A phenylalanine surrounded by charged side chains was the most distinctive residue of the site examined here, on a bacterial DUF5615 domain-containing protein. The binder was a 114-residue nanobody, numbered sequentially rather than by an antibody scheme. All structures and all effects on binding were computed, and none was measured.

The target sequence was: MKLLFDENLSPKLPSRLADIFPNSLHVRDVDMKSTVDPIVWDYAKSNDLIIVSKDSDMHDLSLVFGNPPKVIWIRLGNCSTSQVERLLRRDFEAIDLFYQDKYLSLLALA

The starting nanobody was: QVQLVESGGGLVQAEGSLRLSCLVSGDVSGIGFMGWYRQAPGKQREFVARIYSNGDIFYADSVRGRFTISKDNSKKTLYLQMGSLQPEDTAVYYCRLLAGRTYWGQGTQVTVSS

A model of the two together, with the target as the first chain:
Amino acid sequence: MKLLFDENLSPKLPSRLADIFPNSLHVRDVDMKSTVDPIVWDYAKSNDLIIVSKDSDMHDLSLVFGNPPKVIWIRLGNCSTSQVERLLRRDFEAIDLFYQDKYLSLLALA
Amino acid sequence: QVQLVESGGGLVQAEGSLRLSCLVSGDVSGIGFMGWYRQAPGKQREFVARIYSNGDIFYADSVRGRFTISKDNSKKTLYLQMGSLQPEDTAVYYCRLLAGRTYWGQGTQVTVSS
């Protein structure tokens, strides 16, 4: 499973989580600006990346752009990079099941 | 080749204790985590406990406070100390290793009688 982290998340997250989500990227790593951009969604689709964002519009954007790509919506509010990392490690089983599911487009984590 | 061998399962009375062991053999690099999973008859395999390479530990809510995961890197062994066992804990327990890919052990049976 490979993740694509939104601009509002730390660009250090791909390296911090490389032990369980190898080859993950931040939008900065691919010279992209924001997950609201349709080009970012096409890139994620083409590269089997799961979009990860704190943006409250993720549900609406997922309906517009479709699945794939799948979306993980982080609902922590103001949070540290370490809190995001711990959440993704805590909920690894839910993420793994979500990735295998043919129909689910969005997973909300809190 | 990487192999996981569980041991320490058995029959125990309710409120009893058991310690499970998982021996890792073969050359392994890039460990993400090791964990314990269980499968009761007629149910899907479920998460029990996980220890990450960074030292973070997570438990299923159903076992929190009763079970303790640990590892001994020098012995290449993962442990699950199970206390206050209940009949609902009856299952086949599996060791899992995530290291580039997933490896599973053969399972060890735990039966808790009332």

That phenylalanine, F92, lay in a helical part of the target with S82, E85, R86, R89, R90 and E93, while a loop supplied D19 and I20. The nanobody met the three arginines with CDR2, covered F92 with F33 of CDR1 and L98 of CDR3, and held E93 against framework residues Y37 and F47. Each round added mutations to the working design, the best found up to that point, and was compared with it.

The first round, N54S+D56K+I57Y, was predicted to impair binding. Of these CDR2 residues, N54 and I57 had only grazed the target, whereas D56 had formed a salt bridge with its R86. A lysine would bring like charges together there, a plausible cause, although the variant could not be placed confidently enough to check.

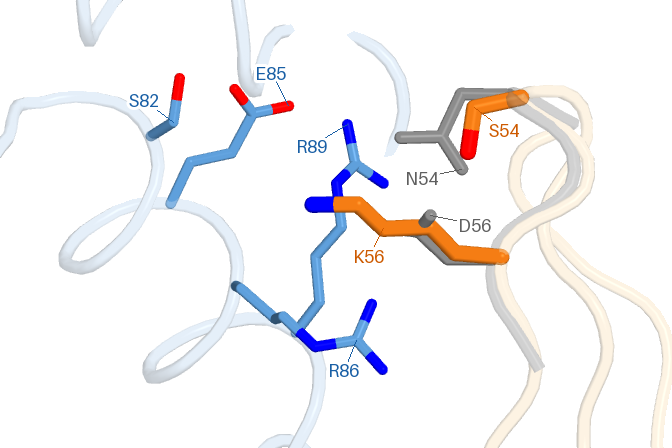
D56K and N54S, overlaid on the earlier pose near target E85, R86 and R89, with old side chains gray, new ones orange and target residues blue. Here and below, any dashes link polar atoms that lie close in one sampled model; the text follows the consensus of the predictions, so the two can differ.

Y52F+F58I, also in CDR2, gave a predicted loss. Y52 had rested against target I20 and R89 and hydrogen-bonded to the R89 backbone, while F58 had lain across R86, R89 and R90. The docking became uncertain, perhaps because phenylalanine lacks the bonding hydroxyl and isoleucine lacks a flat face for the arginines.

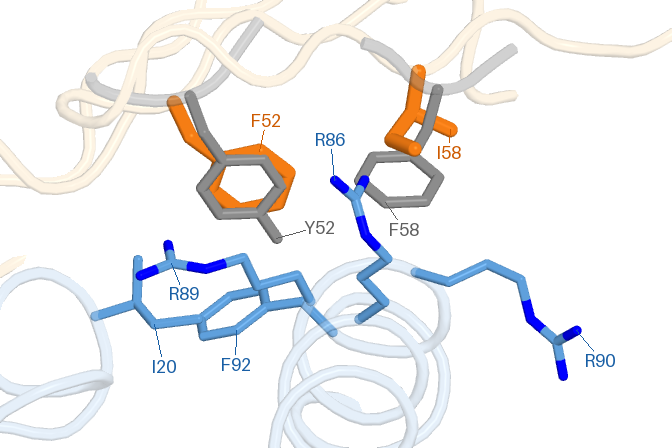
Y52F and F58I beside target I20, R86, R89 and R90.

In the third round, F33L+R50T+S53H was expected to reduce affinity, and no reliable pose emerged. Besides altering F33 at target F92 and the hydrogen bond from S53 to target D19, it removed R50 of CDR2. That arginine had formed a salt bridge with E93 and hydrogen bonds to the backbone of R89 and R90, a role for which threonine was probably too short and lacked the charge.

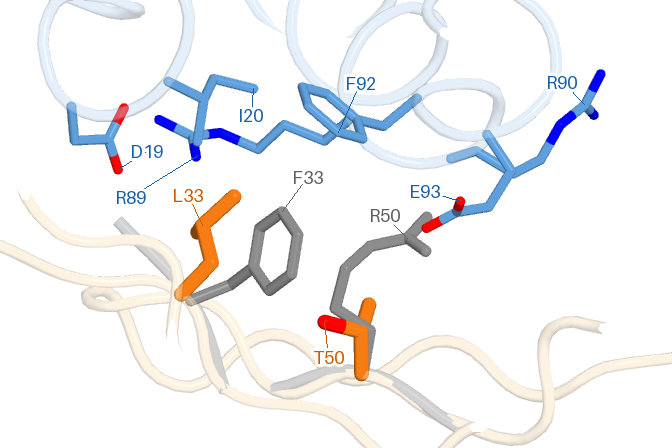
R50T and F33L, overlaid on the earlier pose near target R89, R90, F92 and E93.

Y52I+F58E made a poorer predicted binder. Glutamate might have complemented the target's arginines, but both aromatic rings that had packed on R89 were gone, and the model found no convincing arrangement without them.

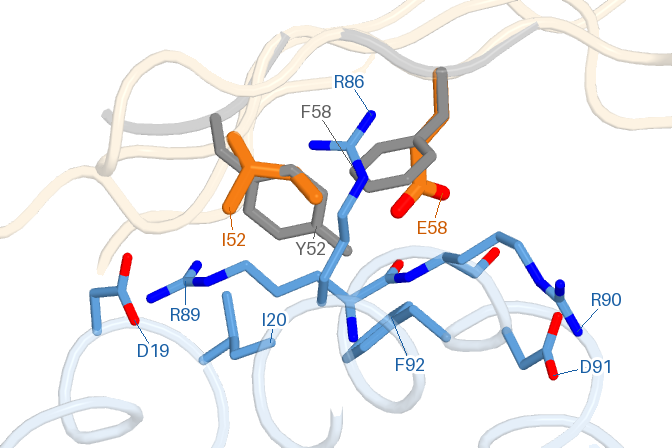
F58E and Y52I, overlaid on the earlier pose near target I20, R86, R89 and R90.

The CDR1 pair I31T+G32R was predicted to bind more weakly. Both original residues had merely brushed target D19, with G32 also close to I20, so lost contacts explained little. Arginine may have been too large for the space beside the loop, but the pose was too doubtful to tell.

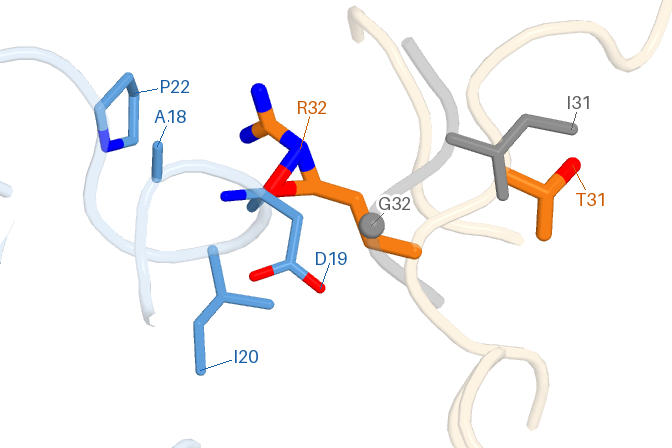
G32R and I31T beside target D19 and I20.

Round six, F33R+R50T, brought a predicted loss. It put a charge where the F33 ring had met the hydrophobic target F92, and took away the charge that had paired with E93. Either could account for the poorly defined complex.

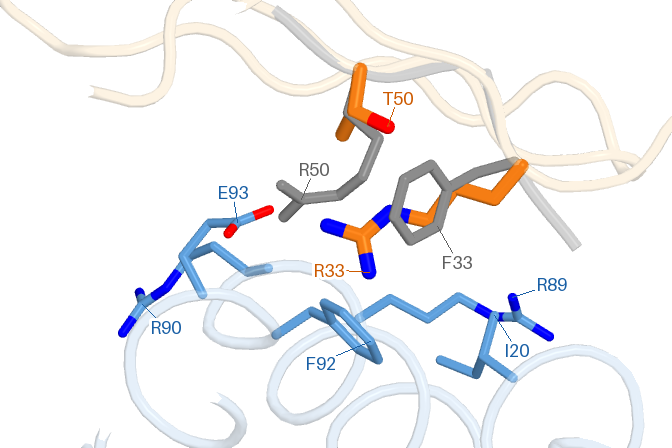
F33R and R50T, overlaid on the earlier pose near target F92 and E93.

G32L+Y52F was predicted to impair binding. Leucine added bulk beside target D19 and I20, while phenylalanine again removed the hydroxyl near the R89 backbone. With no dependable pose, crowding could not be distinguished from the missing hydrogen bond.

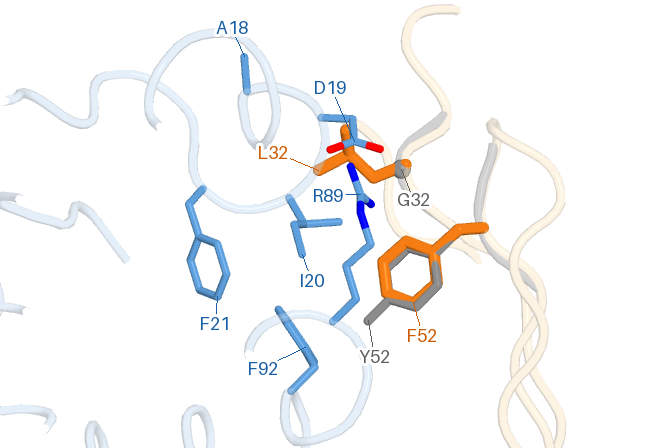
Y52F and G32L, overlaid on the earlier pose near target D19, I20 and R89.

Next, Y52D+N54D+F58N was expected to reduce affinity. The added acids suited an arginine-rich surface in principle, but two packing rings were sacrificed, and D54 may have been repelled by nearby target E85. The variant did not settle into a clear binding mode.

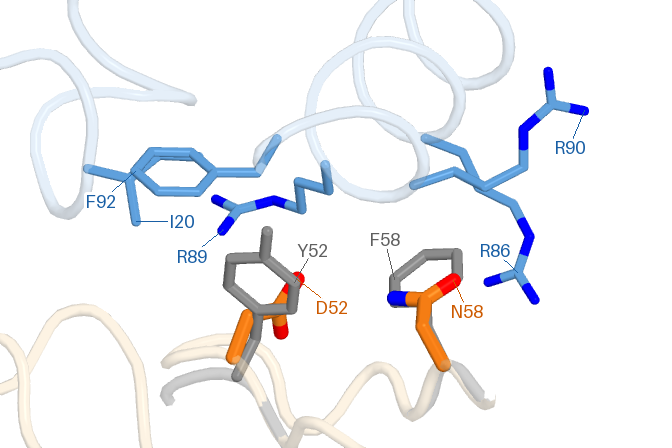
F58N and Y52D, overlaid on the earlier pose near target R86, R89 and R90.

With Y52V+N54F, the nanobody was predicted to bind more weakly, and its placement was unresolved. Valine could offer target R89 neither a hydrogen bond nor an opposite charge, and a ring at the peripheral position 54 apparently did not compensate. The starting sequence was still the working design.

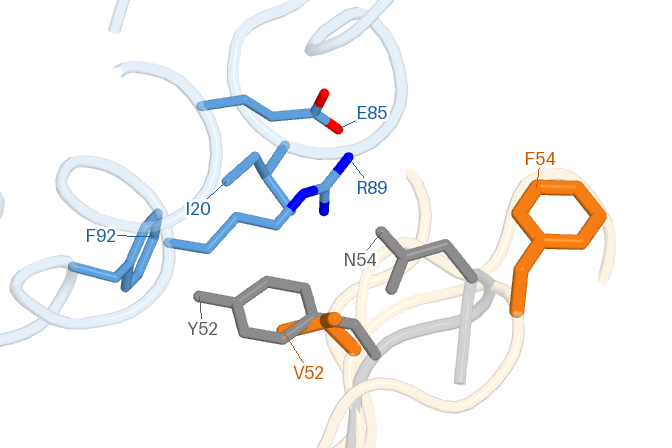
Y52V and N54F, overlaid on the earlier pose near target I20, E85 and R89.

In round ten, G32A+R50K+Y52D produced a large predicted gain. A32 packed on target D19 and I20, which glycine had hardly reached. K50 retained the salt bridge to E93 and the backbone hydrogen bonds to R89 and R90, and added packing against R90. D52 traded the tyrosine's contacts for a salt bridge with R89. Elsewhere, binder N54 gained a hydrogen bond to E85, and binder R96 lost its salt bridge to E93. This round alone could not apportion credit, and all three mutations entered the working design.

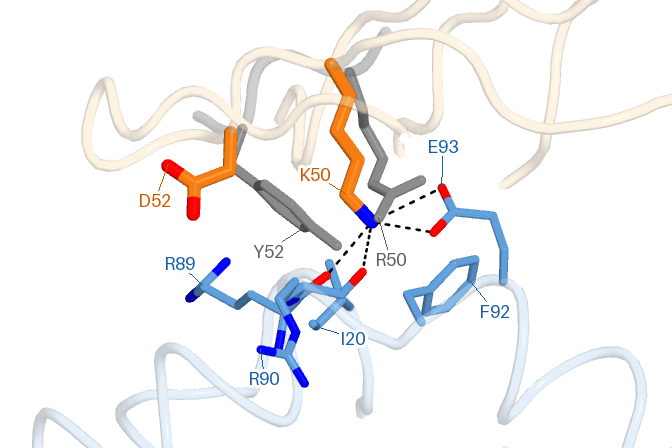
R50K and Y52D beside target I20, R89, R90 and E93.

K50R+D56E was expected to reduce affinity sharply. Both mutations preserved charge but enlarged the side chain, one facing target E93 and the other R86. The pose became unreliable, suggesting that these salt bridges depended on fit as well as charge.

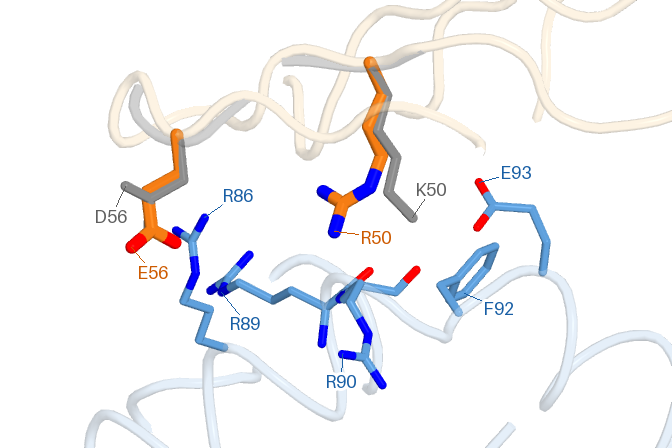
K50R and D56E, overlaid on the earlier pose near target R86, R90 and E93.

S53P+L98V yielded a far poorer predicted binder, with no trustworthy complex. Proline removed the side chain that had hydrogen-bonded to target D19 and may have distorted CDR2. In CDR3, valine had less reach than the leucine that had packed on target F92.

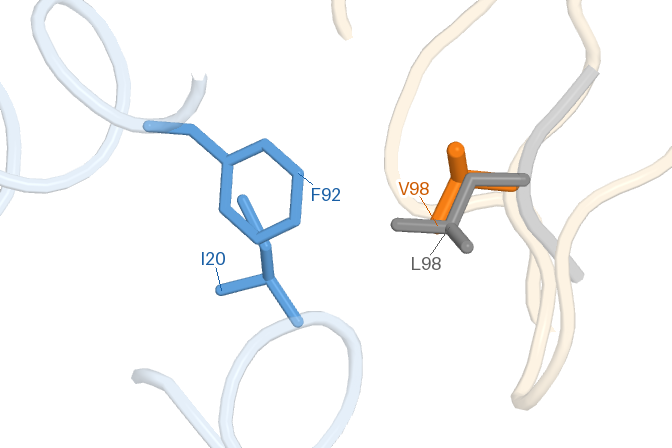
L98V beside target I20 and F92.

Round thirteen, A32G+D52Y, was predicted to improve binding and was carried forward. Y52 recovered its packing on target I20 and R89 and its backbone hydrogen bond, apparently outweighing the loss of the D52 salt bridge, the A32 packing and the bond from N54 to E85. These reversions left R50K as the only difference from the start, isolating it as sufficient for a large predicted gain. The slimmer lysine may simply have fitted better between R90 and E93.

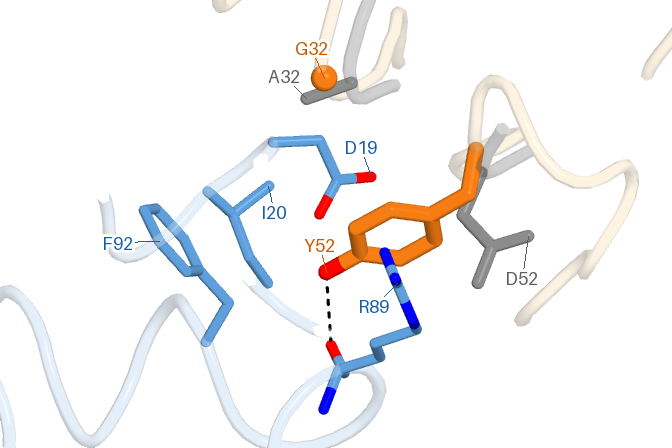
D52Y and A32G beside target D19, I20 and R89.

G32A+D56W was expected to enhance affinity, and it became the working design. W56 gave up the salt bridge to target R86 but packed on E85, R86 and R89, plausibly because a broad indole can lie along such long side chains. A32 rested on D19, and binder F33 now reached I20. The hydrogen bond from S53 to D19 disappeared, as did a salt bridge between binder R96 and target D96. The separate contributions of the two mutations remained unknown.

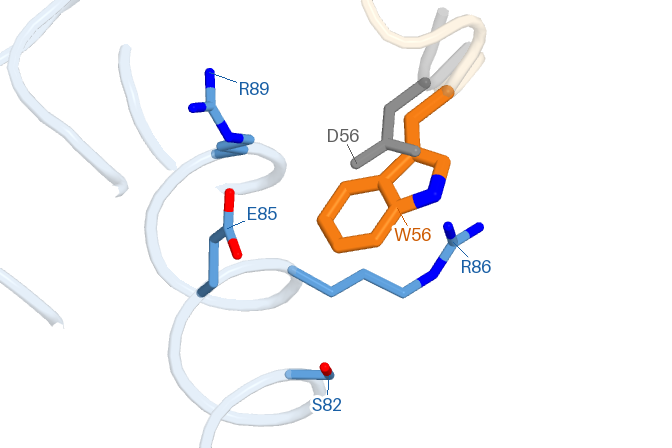
D56W beside target S82, E85, R86 and R89.

A32D+F58V led to a large predicted loss. Aspartate placed a negative charge next to target D19, and valine could hardly span R86, R89 and R90 as the ring had. Both were credible reasons for the uncertain docking.

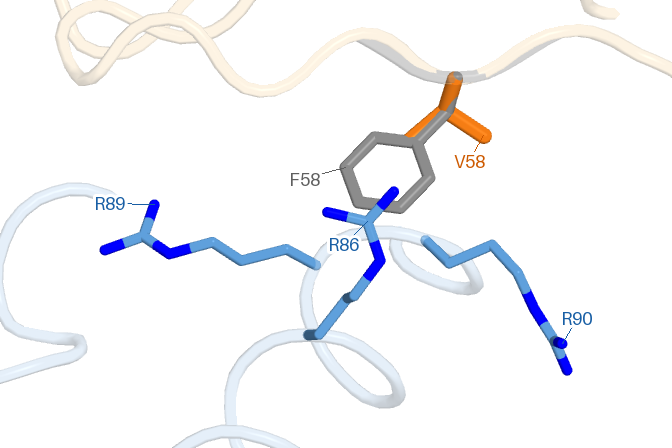
F58V, overlaid on the earlier pose near target R86, R89 and R90.

The variant Y52G+F58M was predicted to bind much more weakly, and it had no well-supported pose. Glycine left no side chain to meet target I20 and R89, and flexible methionine probably made a poor substitute for a rigid ring against the arginines.

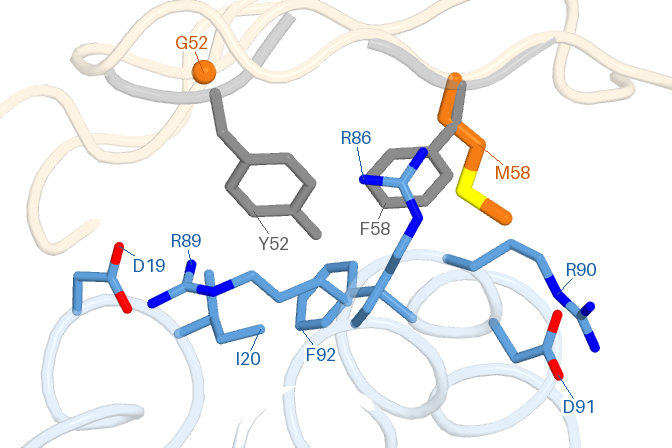
F58M and Y52G, overlaid on the earlier pose near target I20, R86, R89 and R90.

The best design overall was therefore that of round fourteen, carrying G32A+R50K+D56W. It had a confidently modelled interface and was a far better predicted binder than the start.

Its sequence was: QVQLVESGGGLVQAEGSLRLSCLVSGDVSGIAFMGWYRQAPGKQREFVAKIYSNGWIFYADSVRGRFTISKDNSKKTLYLQMGSLQPEDTAVYYCRLLAGRTYWGQGTQVTVSS

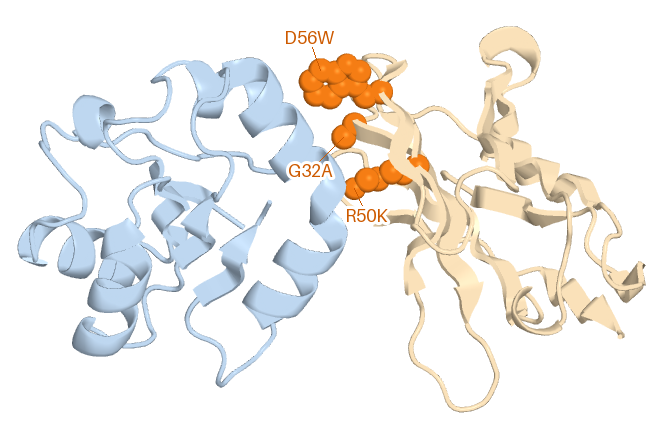
The final complex, with the target pale blue, the binder pale orange and the side chains that differ from the start as orange spheres.

Taken together, the predictions favored a lysine at binder position 50, pairing with target E93 and bonding to the backbone of R89 and R90, while Y37 and F47 also packed on E93. Against the target's arginines they favored aromatic side chains: Y52, whose hydroxyl could also reach the backbone, W56 and F58. Aspartate was workable at 52 and 56, but the best design had rings at both. Target I20 and F92 were suited by the hydrophobic F33 and L98, and the D19 loop by a small residue, alanine or glycine, at position 32.

The predictions argued against bulk or charge at 32, threonine or a return to arginine at 50, and lysine or glutamate at 56. They also disfavored losing the ring at 58, replacing F33 or L98, and putting a nonpolar residue at 52. These cautions were less secure than the preference for K50, because each rested on variants with several mutations and no reliable pose.